# Mutations in a nanobody designed against PurS

The target was the bacterial phosphoribosylformylglycinamidine synthase subunit PurS.

Target sequence: MFEVKITINLKPTVNNPEGLTIKSSLESLGFSNLNSVRVGKNIIVKIDSDDKNEVILQVEEMCSKLLANPIIEQYEFDINQI

Starting nanobody, numbered sequentially along the chain: QVQLVESGGGLVQPGGSLRLSCAASGFTVEDAINNWYRQVPGQGLEWVTSILLQGQAIYADSVKGRFTVSRDNPKSTVSLQMNSLKPEDTGVYYCMARRVGDRRRKHWGQGTQVTVSS

A model of the two together, with the target as the first chain:
Amino acid sequence: MFEVKITINLKPTVNNPEGLTIKSSLESLGFSNLNSVRVGKNIIVKIDSDDKNEVILQVEEMCSKLLANPIIEQYEFDINQI
Amino acid sequence: QVQLVESGGGLVQPGGSLRLSCAASGFTVEDAINNWYRQVPGQGLEWVTSILLQGQAIYADSVKGRFTVSRDNPKSTVSLQMNSLKPEDTGVYYCMARRVGDRRRKHWGQGTQVTVSS
Repeated sequence: MFEVKITINLKPTVNNPEGLTIKSSLESLGFSNLNSVRVGKNIIVKIDSDDKNEVILQVEEMCSKLLANPIIEQYEFDINQI
Repeated sequence: QVQLVESGGGLVQPGGSLRLSCAASGFTVEDAINNWYRQVPGQGLEWVTSILLQGQAIYADSVKGRFTVSRDNPKSTVSLQMNSLKPEDTGVYYCMARRVGDRRRKHWGQGTQVTVSS
């Protein structure tokens, strides 16, 4: 069995409204030295397989078909056997 | 027609370095999951590293910190930089590519021999 941790972020050139809202809120709390704040997603998938290369392909398909919008997002993932 | 050709293998002393190259034709290397495997004497075929669609590299624990995989899309190549080589790294190294949507086919090269010995 594999545990896959998928990190999905907006591309650097894409505005991140949630990050901007958090930055503004942190500044009002006294954190005044912030250059930027950005927010992304972490998705954890457990896959019942013993073939790492098949898991890699399957996760790439998941990201392509559903988990990420390739126009505005980028992703990476870590695979650990459990 | 997809074709992969490995090169850069040879004989090297323990602690030495080699750079393997995998020349790809018939597809764009950025559109594939590109992999290195090795056939170690007495141990069967072992996964070494993959470079994923987004360019992230992942490694087997036995090679982390010593090996670096990369790709050069204009040159249609995938490379494996192997540093701090050990006798245990001896084997035939194969590149393998899989494209999303290509019926999950595995495309293999012919292999290149790496020998780490005094």

All structures and outcomes below were computed, and none was measured in an experiment.

## Round 1: R104G and K106T

The pair R104G and K106T probably cost a great deal of affinity. In the starting binder's CDR3, R104 had formed a salt bridge with target E54, while K106 grazed target N53 and E54. The variant could not be placed reliably on the target. Removing two positive charges beside an acidic residue was a plausible cause, and the starting sequence remained the working design.

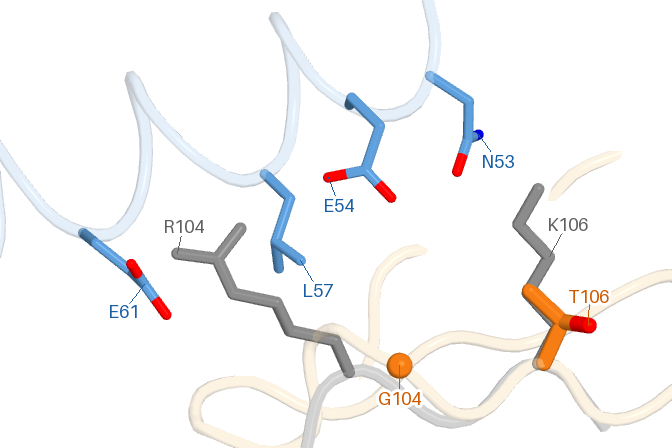
R104G and K106T near target N53, E54, L57 and E61, with old side chains gray, new ones orange and target residues blue. Only one of the repeated predictions is pictured each time, with dashes for its possible hydrogen bonds; only those that persist from model to model count as bonds in the text.

## Round 2: I33T, Q54E and R98L

With I33T, Q54E and R98L, the predicted interaction suffered badly, and no dependable pose emerged. Binder I33, in CDR1, had packed against target I56, L57 and E60, and Q54, in CDR2, against target Y75. R98, in CDR3, had hydrogen-bonded to target N53 and paired with E54. Added polarity at a hydrophobic patch and a more negative charge facing an acidic helix could both have contributed.

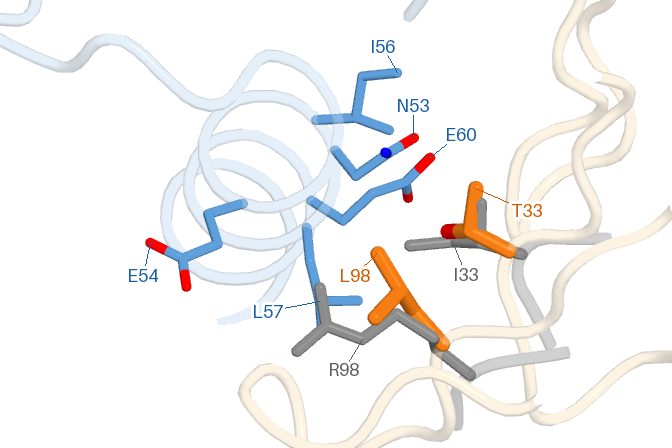
I33T and R98L with target N53, E54, I56, L57 and E60.

## Round 3: L52F and R98K

For the L52F and R98K variant, binding was expected to be far weaker than the working design's, and its placement was uncertain. Binder L52, in CDR2, had rested against target F77, where a phenyl ring may have been too bulky. Lysine kept the charge at binder position 98 but might not have reproduced arginine's bonds to both N53 and E54 of the target.

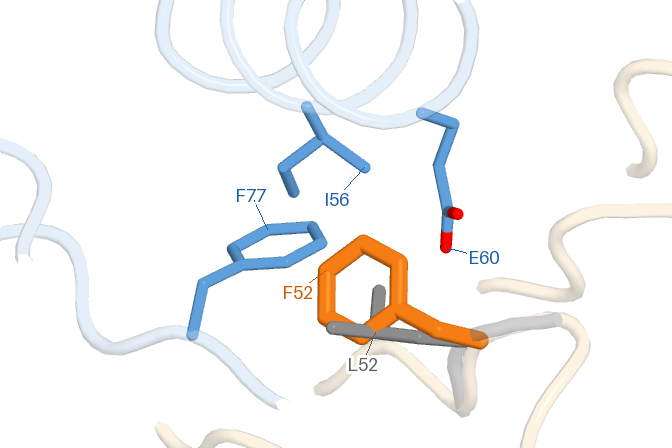
L52F, laid onto the earlier design's pose, with target I56, E60 and F77.

## Round 4: R98Y and R104G

Together, R98Y and R104G sharply lowered predicted affinity, leaving no credible model of the complex. Both binder arginines had formed salt bridges with target E54, and neither tyrosine nor glycine could replace that charge pairing. R104G had now appeared in two heavy losses, although never alone. The working design was still the starting sequence.

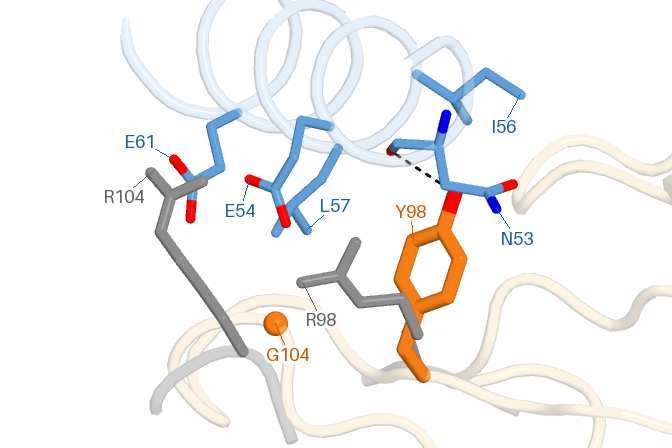
R98Y and R104G with target N53, E54, I56, L57 and E61.

## Round 5: I33V and R98Y

The combination of I33V and R98Y probably brought a gain in affinity. Binder Y98 gave up arginine's bonds to target N53 and E54, instead packing on L57 and E61 and hydrogen-bonding to E61. A ring tipped with a hydroxyl suited this mixed hydrophobic and acidic surface. The smaller V33 kept target L57 and E60 but no longer reached I56.

Elsewhere, binder framework residue W47 gained packing on target N53 and I56, and binder Q54 on target Q74. Hydrogen bonds from binder N35 to target N53 and from the binder L53 backbone to target E60 were lost. The contrast with round 4 suggested that the effect of R98Y depended on its partner mutation. Both mutations entered the working design.

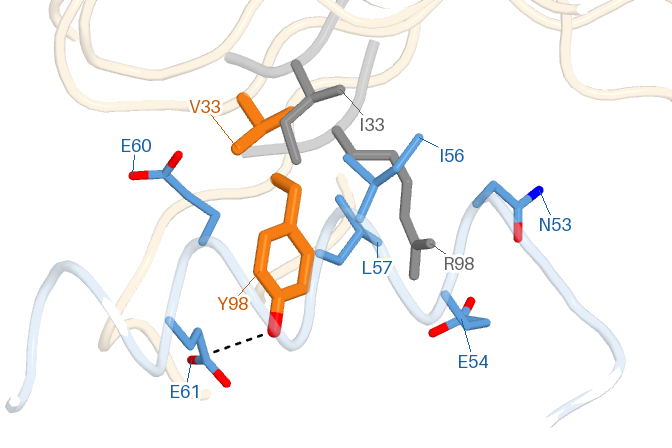
R98Y and I33V with target N53, E54, I56, L57, E60 and E61.

## Round 6: N35K and Y98P

The modelled interaction deteriorated severely with N35K and Y98P, and the pose became unreliable. Proline removed the ring and hydroxyl with which binder Y98 had engaged target L57 and E61, and could have distorted CDR3. Binder N35, in CDR1, had only brushed target L57, a poor neighbor for a long, charged lysine.

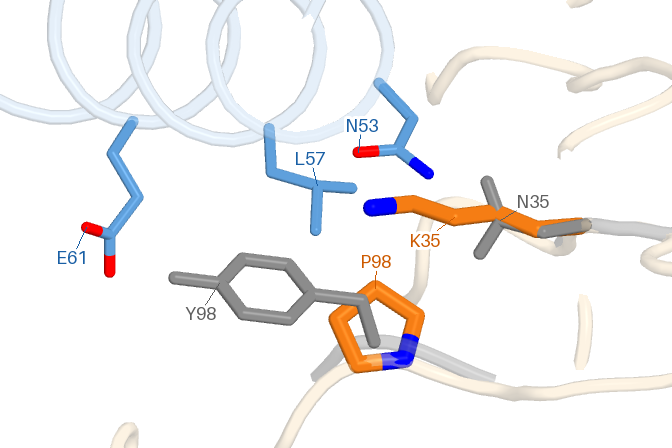
Y98P and N35K, laid onto the earlier design's pose, with target N53, L57 and E61.

## Round 7: Q56K and Y98S

Binding of the Q56K and Y98S variant was expected to fall far below the working design's. Binder Q56, in CDR2, had packed on target E76 and hydrogen-bonded to the backbone of F77. Lysine may have fitted that strand less well than an amide, while serine was probably too short to replace binder Y98 against target L57 and E61. No trustworthy pose was available to check either idea.

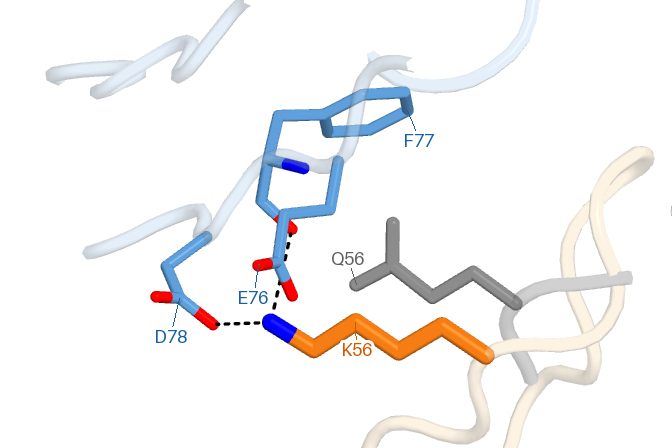
Q56K with target E76, F77 and D78.

## Round 8: V100R and K106H

Introducing V100R and K106H greatly reduced predicted affinity, and the binder had no well-defined placement. In the working design's CDR3, V100 packed on target E61 and K106 formed a salt bridge with target E54. Histidine, shorter and mostly neutral, was unlikely to preserve that bridge. Any attraction between the new arginine and the acidic helix apparently did not compensate.

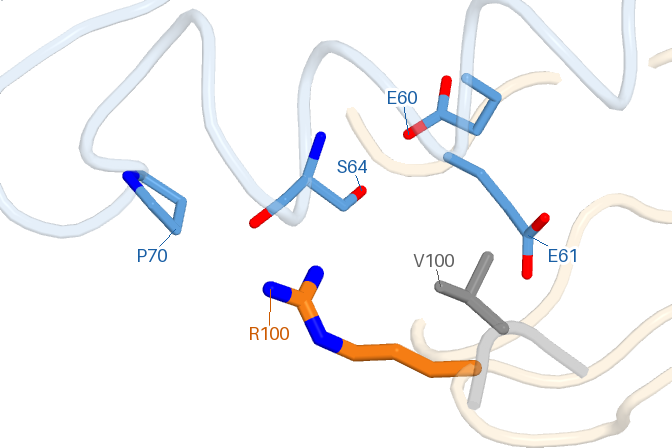
V100R, laid onto the earlier design's pose, with target E60, E61, S64 and P70.

## Round 9: L53V and Y98Q

The likely result of L53V and Y98Q was a loss in affinity. Binder V53, in CDR2, packed on target E60 as leucine had, and added a backbone hydrogen bond to it. Q98 kept target L57 and hydrogen-bonded to N53, but lost tyrosine's contacts with E61. Binder V33, V100 and G101 picked up contacts along the target helix, whereas W47 lost target N53 and I56, and Q54 lost target Q74. The forfeited aromatic packing may have outweighed these gains.

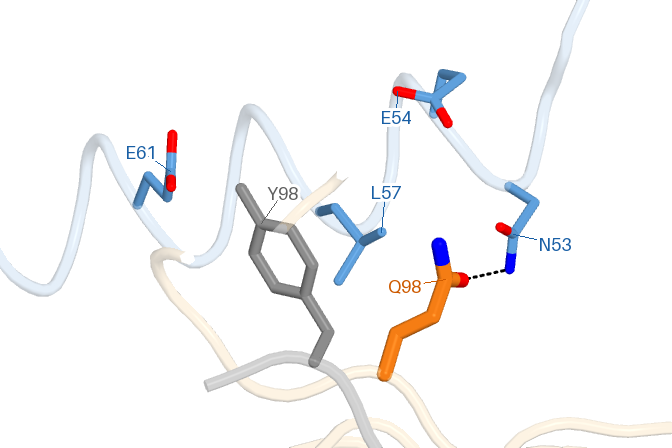
Y98Q with target N53, E54, L57 and E61.

## Round 10: S50R, L53G and Y98R

Under S50R, L53G and Y98R, the predicted interaction suffered heavily, with no convincing pose. Binder S50, in CDR2, had lain just within reach of target I56, where arginine may have been too large and polar. Glycine removed the side chain of binder L53 from target E60, and the return to R98 sacrificed tyrosine's fit against target L57 and E61. The starting design had accommodated R98, so it seemed unlikely to be the sole cause.

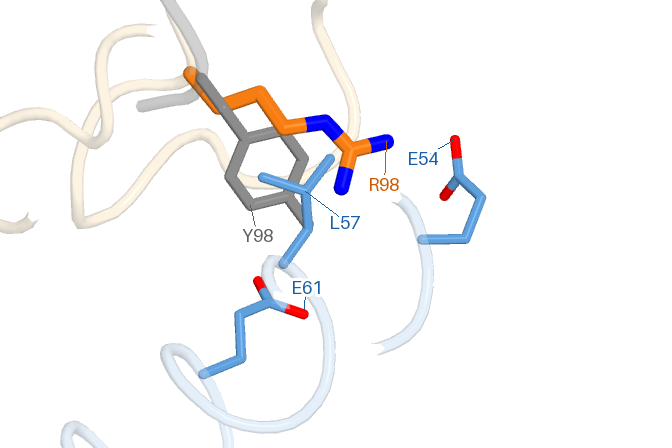
Y98R, laid onto the earlier design's pose, with target E54, L57 and E61.

## Round 11: L53V and R105K

For L53V with R105K, expected binding was on par with the working design's. Binder V53 preserved the packing on target E60. In CDR3, R105 had made no consistent contact, whereas K105 formed a salt bridge with target E61 but approached the like-charged K65. Binder Q54 lost a hydrogen bond to the target Y75 backbone, and Y98 its packing on E61. These changes may have cancelled, and neither mutation was kept. The apparent tolerance of valine pointed toward Y98Q as the liability in round 9.

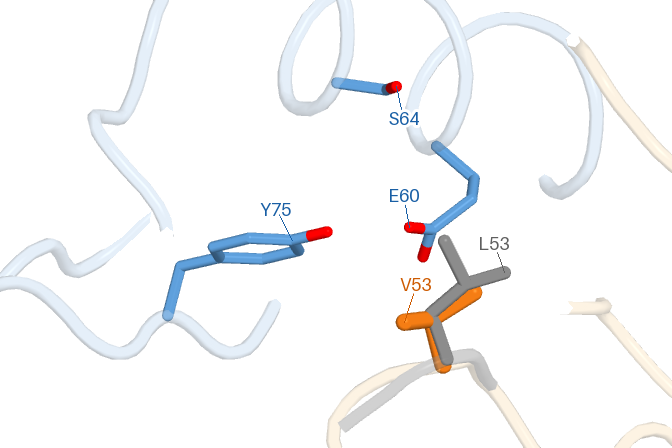
L53V with target E60, S64 and Y75.

## Round 12: S50G and L52G

The double mutation S50G and L52G cut predicted affinity drastically and left the binding mode unresolved. Binder S50 had made only marginal contact with target I56, but L52 had packed on target F77. Two glycines probably left that hydrophobic surface uncovered and may also have loosened CDR2.

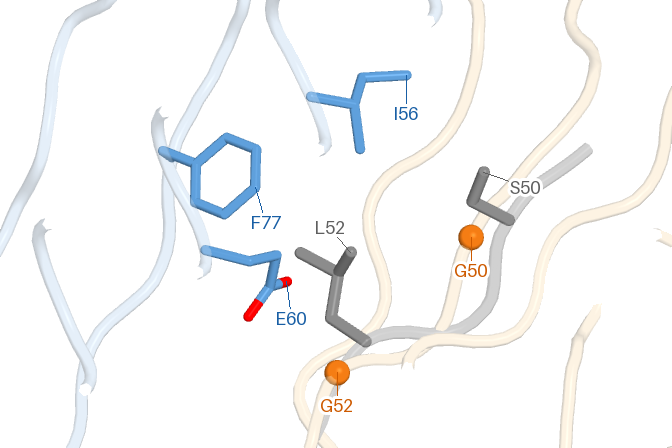
L52G and S50G with target I56, E60 and F77.

## Round 13: I58T and K106M

A large drop in affinity was the probable consequence of I58T and K106M, for which no reliable complex was obtained. Binder I58, in CDR2, had packed on target I56 and F77, and threonine offered them less hydrophobic surface. Methionine resembled binder K106 in length but lacked the charge to pair with target E54. All three K106 replacements had accompanied large losses, each alongside another mutation.

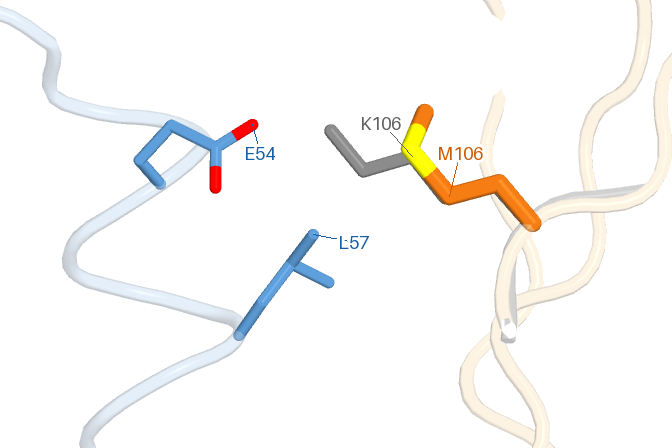
K106M, laid onto the earlier design's pose, with target E54 and L57.

## Round 14: I58F and D102E

The predicted interaction benefited from I58F and D102E. Binder F58 retained isoleucine's contacts with target I56 and F77 and extended to I79, while binder L52 gained packing on target I56. Position 102, in CDR3, made no persistent contact as either aspartate or glutamate. Fuller coverage of the hydrophobic patch was the likelier explanation, although I58F was not tested alone. Both mutations joined the working design.

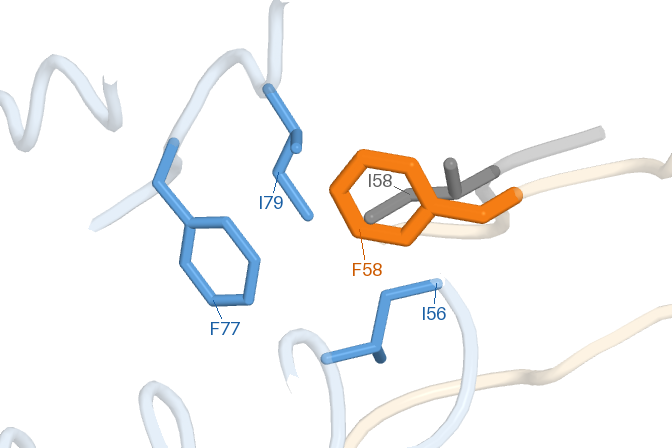
I58F with target I56, F77 and I79.

## Round 15: L53Q and Y98G

With L53Q and Y98G, binding was expected to be weaker than the working design's. Binder Q53 still packed on target E60 and added a backbone hydrogen bond. G98, however, lost tyrosine's packing on target L57 and its hydrogen bond to E61. Binder L52 also left target I56, and V100 left E61. New bonds from binder S50 to target N53 and from R103 to E61 apparently could not offset the lost packing.

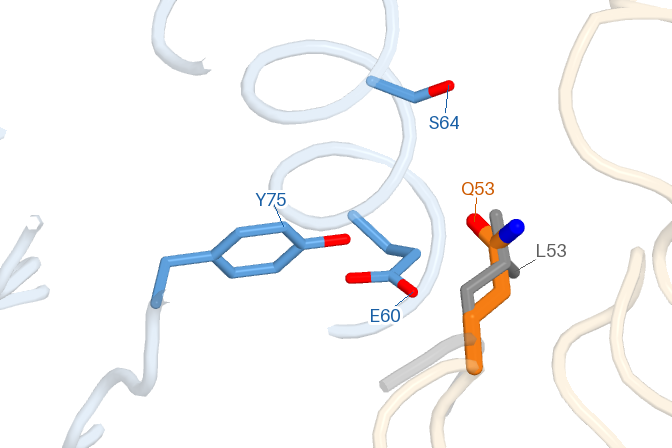
L53Q with target E60, S64 and Y75.

## Round 16: A57K, V100I and G101E

Combining A57K, V100I and G101E raised predicted affinity. Binder I100 packed on both target E60 and E61, where valine had reached only E61, and the binder L53 backbone regained its hydrogen bond to E60. Position 57, in CDR2, had no stable contact before or after, and E101 lost glycine's faint contact with target E61. The larger side chain at 100 offered a plausible explanation, while the contacts revealed no role for the two new charges. All three mutations were retained.

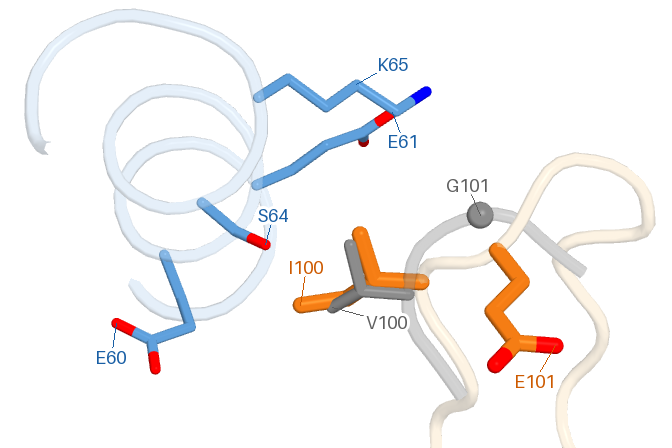
V100I and G101E with target E60, E61, S64 and K65.

## The resulting design

The best design came from round 16 and carried I33V, A57K, I58F, R98Y, V100I, G101E and D102E. Its interface was modelled with confidence, and its predicted binding was far stronger than that of the start.

Final sequence: QVQLVESGGGLVQPGGSLRLSCAASGFTVEDAVNNWYRQVPGQGLEWVTSILLQGQKFYADSVKGRFTVSRDNPKSTVSLQMNSLKPEDTGVYYCMAYRIEERRRKHWGQGTQVTVSS

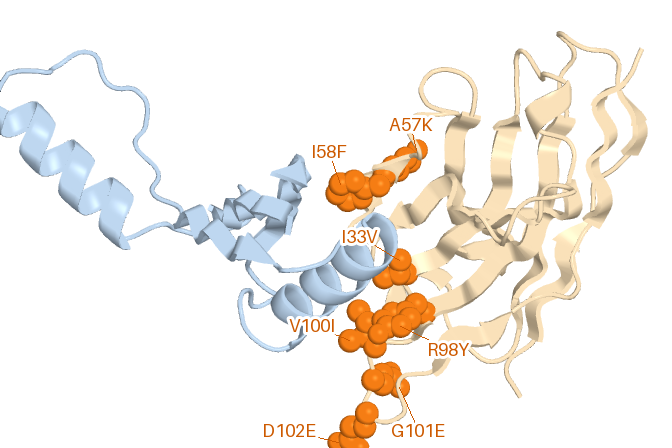
The whole final complex, with the target pale blue, the binder pale orange and side chains that differ from the start as orange spheres.

## What the predictions favored

The predictions favored hydrophobic coverage of target I56, F77 and I79, supplied by binder W47, L52 and an aromatic F58. Along the target helix, they favored compact aliphatic residues at binder positions 33 and 100 against L57, E60 and E61, and tyrosine at 98 against L57, although its hydrogen bond to E61 was absent from the final model. Leucine or valine at binder position 53 could pack on target E60.

Polar contacts bordered this core. The amides of binder Q54 and Q56 suited the target strand, with hydrogen bonds to the backbone of E73, Y75 and F77. Binder Y37 hydrogen-bonded to target N53, and the positive K106 paired with target E54. Binder K64 remained close to the like-charged target K52 and was never varied.

The predictions argued against removing the charge at binder positions 104 or 106, shrinking 52, 58 or 98, enlarging 52, and placing long cationic side chains at 35, 50, 56 or 100. Because every round combined mutations, these preferences were inferred and did not isolate any single residue's effect.